Client: What kind of surface does this minibinder cover on its target, a MOSC domain-containing protein?

The target sequence is: MATIVELAYYPVKSCAPTAAGSVTIAPAGPSHDRAFLVTDPDGDYQTQRALPRLAVIRPAVSDDGTTLTLDAPDVEPCAVPIDVTGPRRPVTLFGEHFTGIDQGAPVAEWLATVLGGQYRLVRVPPEHERVTKGAVDGTASYADSAPLMLLSRASLESLNARLTAVGQPALPMRRFRANLVVDGWDAPFTEDRLRRFRVGDTELAFAKRCLRCAVVTVDQDTGRKQGPEPLRTLATFRRDSGGVAFGVKLSVLRGGKVSVGDELQVDAWGDAR

The 70-residue starting binder is: SEEYIDNLAFYLLLNVDTLSEETFNRLISELRSAIAASDSEAAFDWAQFAEDIAGLFRFSLEERRAAAGQ

Modelled complex:
């Protein structure tokens, strides 16, 4: 039986996770997940691909949901009163056009200090509409392509065995930016066959395989690019349908609370492809 | 074809540490041309993946040159 062993959400896209003992799952994912986005002055999104230093920005949302704190090495933390009512401005994400609420000059100055250059922080507005396409469609705030990503410990152990066999260091789960980490399946890549499952009252469905890009080559603790691993090693055994697959993306059929230690109740399995 | 694009992209990725700059530049140009000529219905963003591979090659080339004292 598989159980949830880690939960995380990512308040700011491409920035560090917040680990959690439990989360409330809504259609757009865990509360606050990718609710904020760093853009350039024109509203174009920024990711670790161009700005690996995004990885070392540690956001935290206060318990009452009213303040975002950003921390990073060698700078004083910045506290941001979260604005959900201000003027909307255009935002571009993966070539699609959305809006965001600019969170103001103090955090923009802080971002300039950490990242070097001119950036804005925007928050997803309450009226946000987005369809994320997959085997089951969903929605998301500013996440890449789905509200949730799941990876098993067995899959990471399989990758790490291959990395160490070729003289490369084992990698932490953090490298892969999962929302849900599961344990209890003996076989690696069992999650590729998930189609529909429940965790308590929460119901989730397979959207697509998680196709990995150069972001997995960024060290999430240092914010530095490091050669081709694990992308190159994944390419030797996880090539499938035009990319390398590691983990699965999920859509939300019914929201609810999910906690570390909860079991998965699988309602439908599919083929590994 | 997408099979050609797939095979060339992964050949380049698997060999980023050993290909010469001349060979890599020739093959990445061929990959880019094949992607540009293909149907854009592919679920996977081959154009971005090719640019990711090119970035990894530049990193590798700089590392190789640093190790050689150049």
């Amino acid at each position: 039986m598989a159980t949830i062993v880690e939960l995380a959400y990512y308040p700011v896209k491409s920035c560090a996770p917040t680990a959690a003992g439990s989360v409330t799952i809504a259609p757009a994912g865990p509360s606050h997940d990718r609710a904020f986005l760093v853009t350039d002055p024109d509203g174009d999104y920024q990711t670790q691909r161009a700005l690996p230093r995004l990885a070392v920005i540690r956001p935290a949302v206060s318990d009452d949901g009213t303040t975002l704190t950003l921390d990073a090495p060698d700078v004083e933390p910045c506290a941001v009163p979260i604005d959900v009512t201000g003027p909307r401005r255009p935002v571009t994400l993966f070539g699609e056009h959305f809006t965001g609420i600019d969170q103001g000059a103090p955090v923009a100055e802080w971002l300039a200090t950490v990242l070097g250059g001119q950036y804005r922080l925007v928050r997803v507005p309450p009226e946000h509409e987005r369809v994320t396409k997959g085997a089951v469609d969903g929605t998301a705030s500013y996440a890449d392509s789905a509200p949730l990503m799941l990876l098993s410990r067995a899959s990471l152990e399989s990758l790490n065995a291959r990395l160490t066999a070729v003289g490369q260091p084992a990698l932490p789960m953090r490298r892969f930016r999962a929302n849900l980490v599961v344990d209890g399946w003996d076989a690696p890549f069992t999650e590729d066959r998930l189609r529909r499952f429940r965790v308590g009252d929460t119901e989730l469905a397979f959207a697509k395989r998680c196709l990995r890009c150069a972001v997995v080559t960024v060290d999430q603790d240092t914010g530095r690019k490091q050669g081709p691993e694990p992308l190159r090693t994944l390419a030797t055994f996880r090539r499938d349908s035009g990319g390398v697959a590691f983990g699965v993306k999920l859509s939300v059929l019914r929201g609810g609370k999910v906690s570390v230690g909860d079991e998965l109740q699988v309602d439908a399995w599919g083929d590994a492809r | 074809s997408e099979e050609y694009i797939d095979n060339l992209a992964f050949y380049l990725l698997l060999n980023v540490d050993t290909l010469s700059e001349e060979t890599f530049n020739r093959l990445i140009s061929e990959l880019r041309s094949a992607i540009a000529a293909s149907d854009s219905e592919a679920a996977f963003d081959w154009a971005q993946f090719a640019e990711d591979i090119a970035g990894l090659f530049r990193f590798s080339l700089e590392e190789r040159r640093a190790a050689a004292g150049q």

Consultant: It covers a patch made largely of loops, with some helical stretches, where arginines lie among glycines and hydrophobic residues. The binder meets it mainly through helices 1 and 3. All structures and outcomes here are computed predictions, not measurements. Each variant is compared with the template, meaning the best design so far.

Client: What does F59I do? In the binder's helix 3, F59 rests against target loop residues Q226 and G227.

Consultant: The variant ranks far worse. I59 touches target K225 instead, and binder D52 stops packing against target R49. A short, branched side chain probably covers this loop less well than a flat ring.

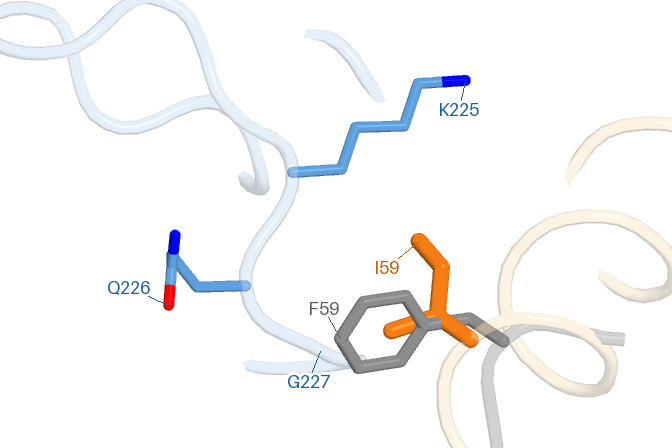
F59I is shown with the old side chain in gray, the new one in orange, and target K225, Q226 and G227 in blue. Throughout, dashed lines are the polar contacts of just the one model drawn; some don't hold up in repeat predictions, and the text doesn't count them.

Client: What about D17Q with F49Y? Binder loop residue D17 forms a salt bridge with target R232, while F49 in helix 3 only grazes target R212 and L231.

Consultant: That pair scores far below the template. No reliable binding arrangement is predicted, so there are no new contacts to read. Losing the charge pair may matter, but the two changes cannot be separated.

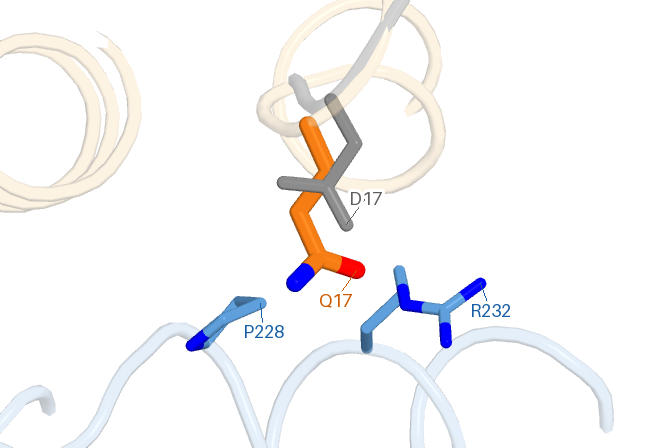
D17Q is shown beside target P228 and R232.

Client: In helix 1, binder F10 lies against target A235, R239, G243 and V244. How does F10Q fare?

Consultant: It ranks far worse. Of those partners, Q10 keeps only R239. A flexible, polar amide seems a poor replacement for a ring that spans this patch.

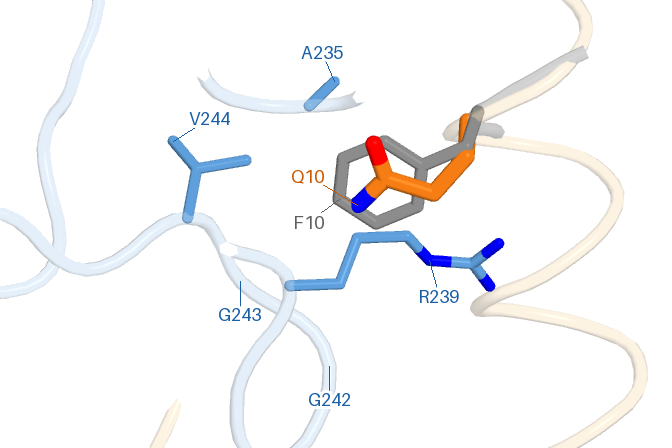
F10Q is shown with target A235, R239, G242, G243 and V244.

Client: And L13R with Q48D? L13 in helix 1 contacts target L231 and R232, and Q48 in helix 3 contacts target R49.

Consultant: Together they score far below the template, and the binder's placement becomes uncertain. Swapping a hydrophobic side chain for a positive one beside target R232 could be unfavorable, though Q48D may also contribute.

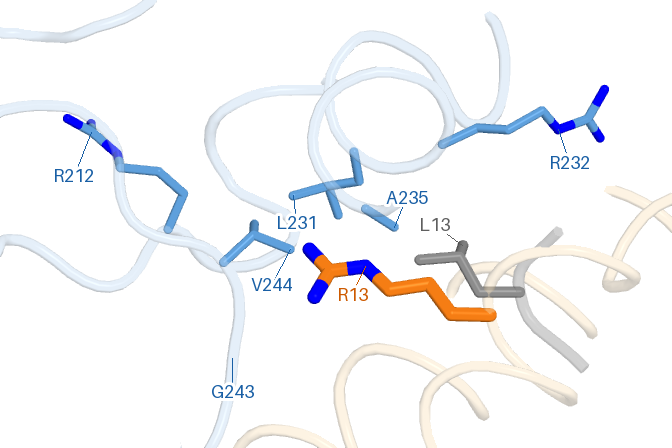
L13R is shown among target R212, L231, R232, A235, G243 and V244.

Client: W46 in the binder's helix 3 leans on target G242. What happens with W46H?

Consultant: This variant ranks far better and becomes the template. H46 still touches G242, and it hydrogen bonds to that residue's backbone and to target S241. Binder F49 gains contact with target G243, while binder D6 and N7 lose their salt bridge and hydrogen bond, respectively, to target R239. The smaller, polar ring probably suits this loop, where glycines leave the backbone accessible.

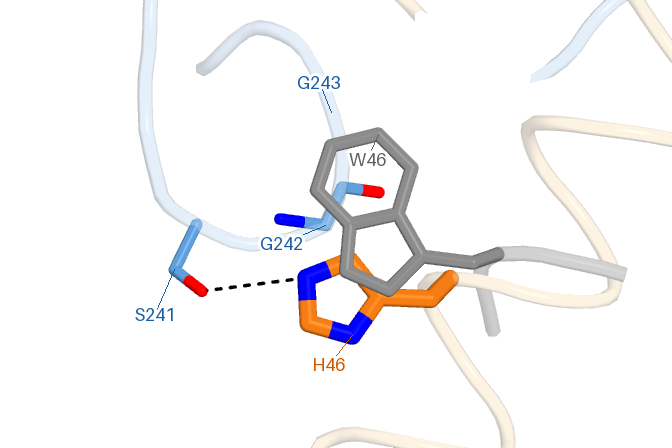
W46H is shown next to target S241, G242 and G243.

Client: With H46 in place, what about F10Y and D52Y? F10 still covers target A235, R239, G243 and V244. D52 in helix 3 touches target R49, C213 and A214, with a salt bridge to R49 and a hydrogen bond to the A214 backbone.

Consultant: The variant ranks about level with the template, so neither change is kept. Y10 touches target R239 and G243 and hydrogen bonds to the backbones of D240 and G243. Y52 keeps the packing but loses both polar links. Binder E2 and D6 also gain contact with target S241, and binder D45 with target G242. Gains and losses may cancel.

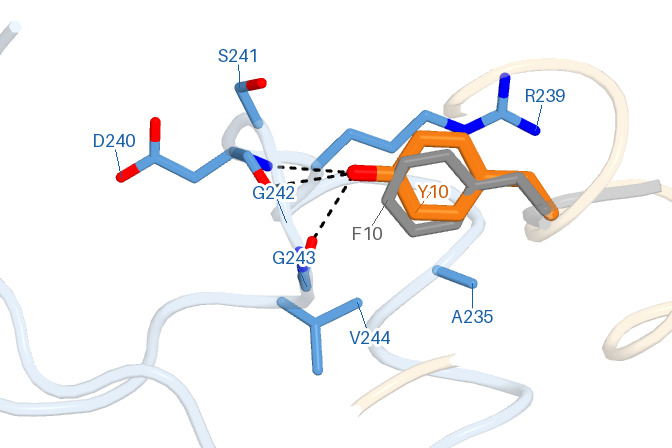
F10Y is shown with target A235 and the loop from R239 to V244.

Client: What if that same ring, against target A235, R239, G243 and V244, is replaced through F10D?

Consultant: The result scores far below the template, with no dependable placement of the binder. Although aspartate could in principle pair with target R239, it is probably too short and too polar to replace the ring's packing.

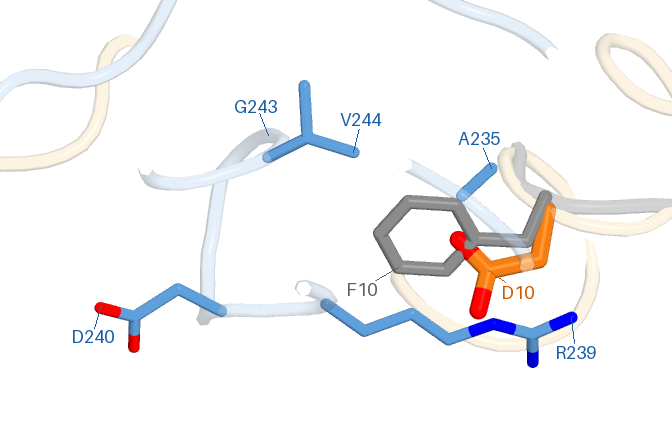
F10D is shown with the variant laid onto the earlier design's pose, near target A235, R239, D240, G243 and V244.

Client: How about F10Q with A34E? F10 has those same partners, and A34 in the binder's helix 2 has no consistent target contact.

Consultant: This ranks far worse. Q10 touches target A235 and R239, hydrogen bonding to R239 and the A235 backbone, and binder N7 regains its hydrogen bond to R239. E34 makes no lasting contact. Since F10Q alone also does badly on the starting design, the likely lesson is that these hydrogen bonds do not compensate for the missing ring.

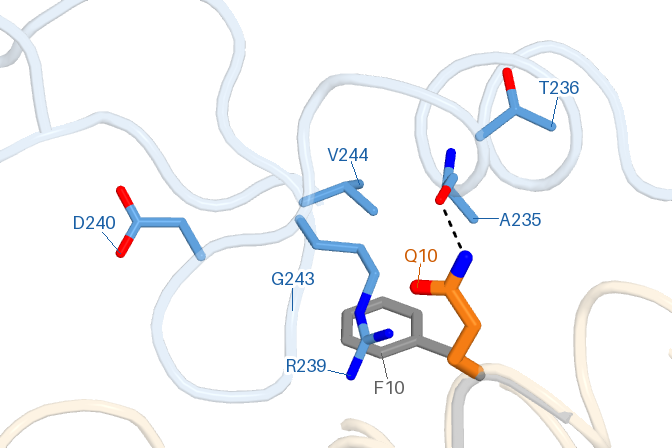
F10Q is shown amid target A235, T236, R239, D240, G243 and V244.

Client: What do A9S and Q48F do? A9 in helix 1 has no regular target partner, and in this template Q48 only brushes target Y45, R49 and F94.

Consultant: The pair scores above the template, and both changes carry forward with H46. F48 packs against target R49, F94 and C213, and its backbone hydrogen bonds to R49. S9 still has no regular partner. Binder E2 gains a hydrogen bond to target S241, while D52 loses its packing against target R49. The new aromatic contacts are the likelier cause, but a contribution from A9S cannot be excluded.

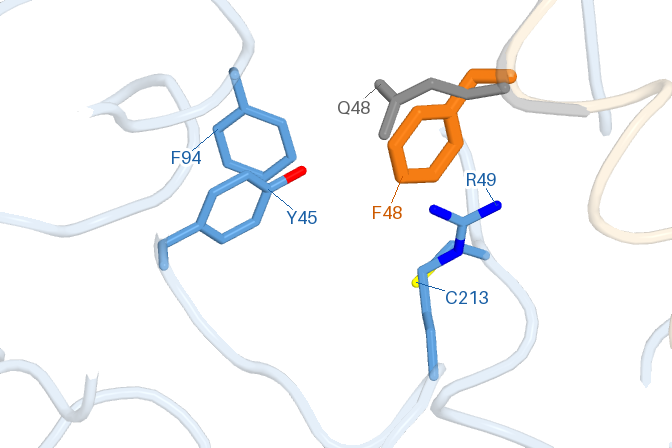
Q48F is shown with target Y45, R49, F94 and C213.

Client: Now that binder F48 sits against target R49, F94 and C213, what does F48R do?

Consultant: It ranks worse. R48 still touches R49 and F94, but loses C213 and brings a positive charge close to R49. Binder F10 and F44 gain packing elsewhere, while E2 and D6 lose their hydrogen bonds to the target loop carrying S241 and G242. Charge repulsion is a plausible reason for the drop.

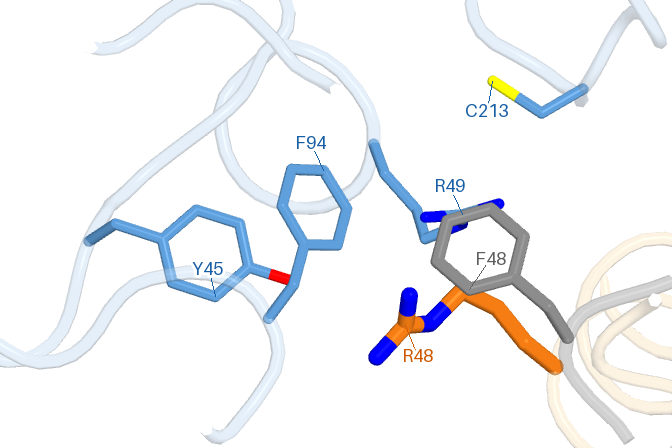
F48R is shown beside target Y45, R49, F94 and C213.

Client: Near the start of helix 1, binder E2 hydrogen bonds to target S241. How does E2Q compare?

Consultant: It scores about the same, and the template keeps E2. Q2 has no persistent target contact, which suggests that this hydrogen bond adds little.

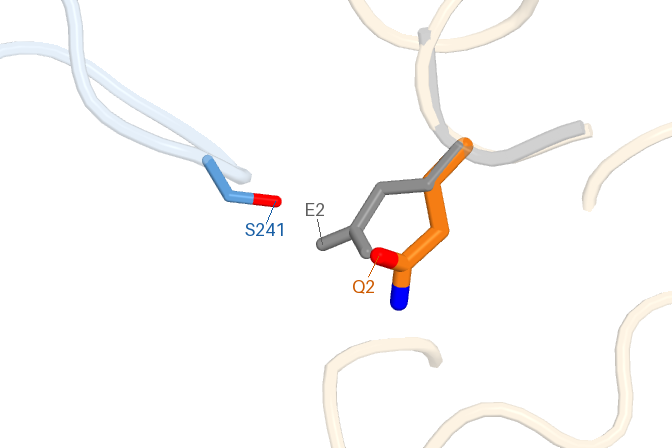
E2Q is shown near target S241.

Client: And F59L? Binder F59 now lies along target K225, Q226 and G227.

Consultant: The ranking is essentially unchanged, so F59 stays. L59 only skims those residues, so a ring does not appear essential here. The contacts do not explain why leucine is tolerated and isoleucine is not. Side-chain shape may matter, but the templates also differ.

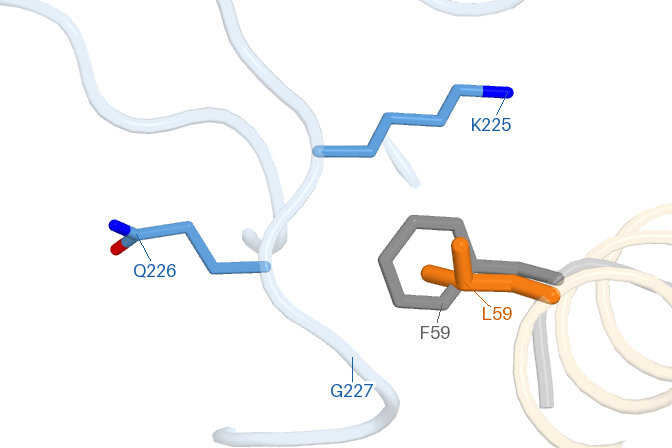
F59L is shown alongside target K225, Q226 and G227.

Client: What about L13F with F48Y? L13 touches target L231, R232 and A235. F48 touches target R49, F94 and C213, with its backbone hydrogen bond to R49.

Consultant: This variant scores far below the template. Both new residues keep those contacts, and Y48 adds a hydrogen bond to R49, but binder V16 and L56 both lose contact with target P228. The extra bulk may lift that part of the binder away, though neither change can be blamed alone.

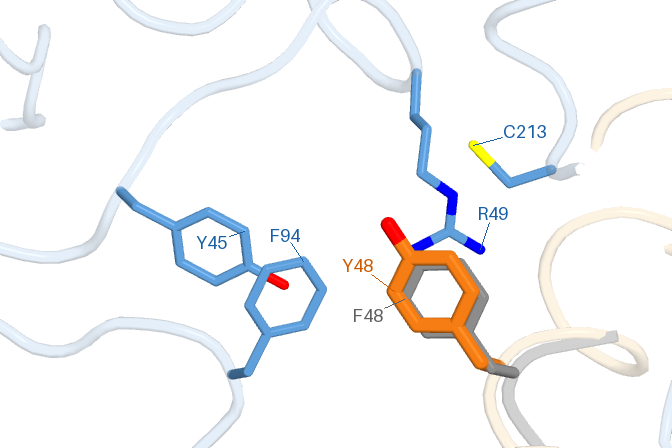
F48Y is shown among target Y45, R49, F94 and C213.

Client: What happens with D17Y and D52Y? D17 forms a salt bridge with target R232. D52 forms one with target R49, touches C213 and A214, and hydrogen bonds to the A214 backbone.

Consultant: The pair ranks far worse, and the binder is predicted to sit differently. Y17 touches target A50, while Y52 meets target L231, G243 and V244 and hydrogen bonds to the R212 backbone. Removing both salt bridges may take away what orients the binder.

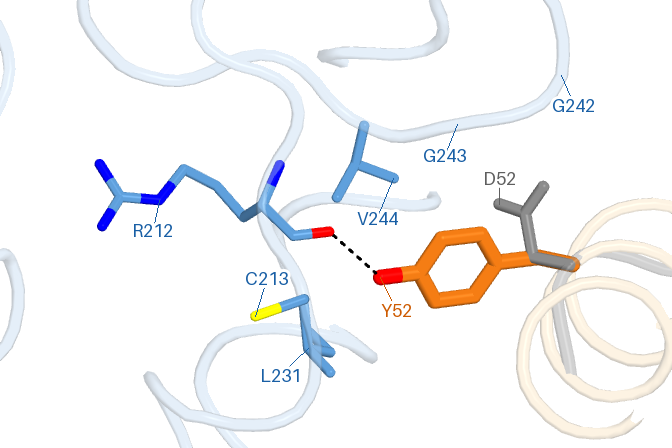
D52Y is shown with the old binder laid onto the new pose, near target R212, C213, L231, G242, G243 and V244.

Client: Which design is best overall?

Consultant: The one carrying A9S, W46H and Q48F. It ranks far better than the start, and its interface is predicted with confidence.

Its sequence is: SEEYIDNLSFYLLLNVDTLSEETFNRLISELRSAIAASDSEAAFDHAFFAEDIAGLFRFSLEERRAAAGQ

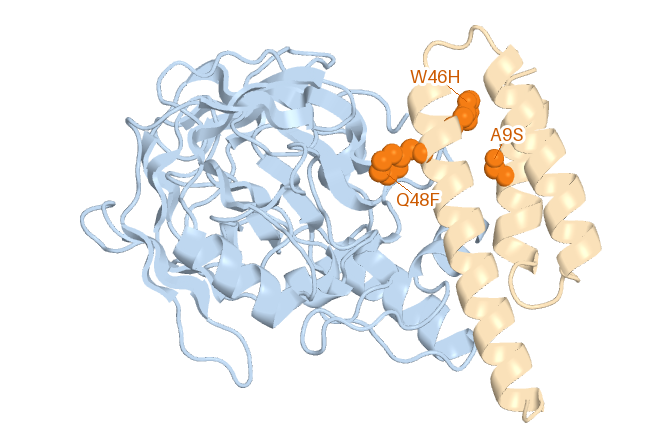
The whole final complex is shown with the target in pale blue, the binder in pale orange, and the side chains changed by A9S, W46H and Q48F as orange spheres.

Client: So what does this target want from a binder?

Consultant: The predictions favor an aromatic ring at binder position 10, against target A235, R239, G243 and V244, and histidine at 46, hydrogen bonding to target S241 and G242. At 48 they favor phenylalanine against target R49, F94 and C213, and at 59 they accept phenylalanine or leucine.

Less certainly, because the evidence comes from paired changes, they favor leucine at 13 and aspartates at 17 and 52, facing target R232 and R49. Keeping binder V16 and L56 against target P228 also looks useful.

They argue against glutamine or aspartate at 10, arginine at 48, isoleucine at 59, and replacing both aspartates with tyrosine. Added hydrogen bonds appear most helpful when the central hydrophobic packing is preserved.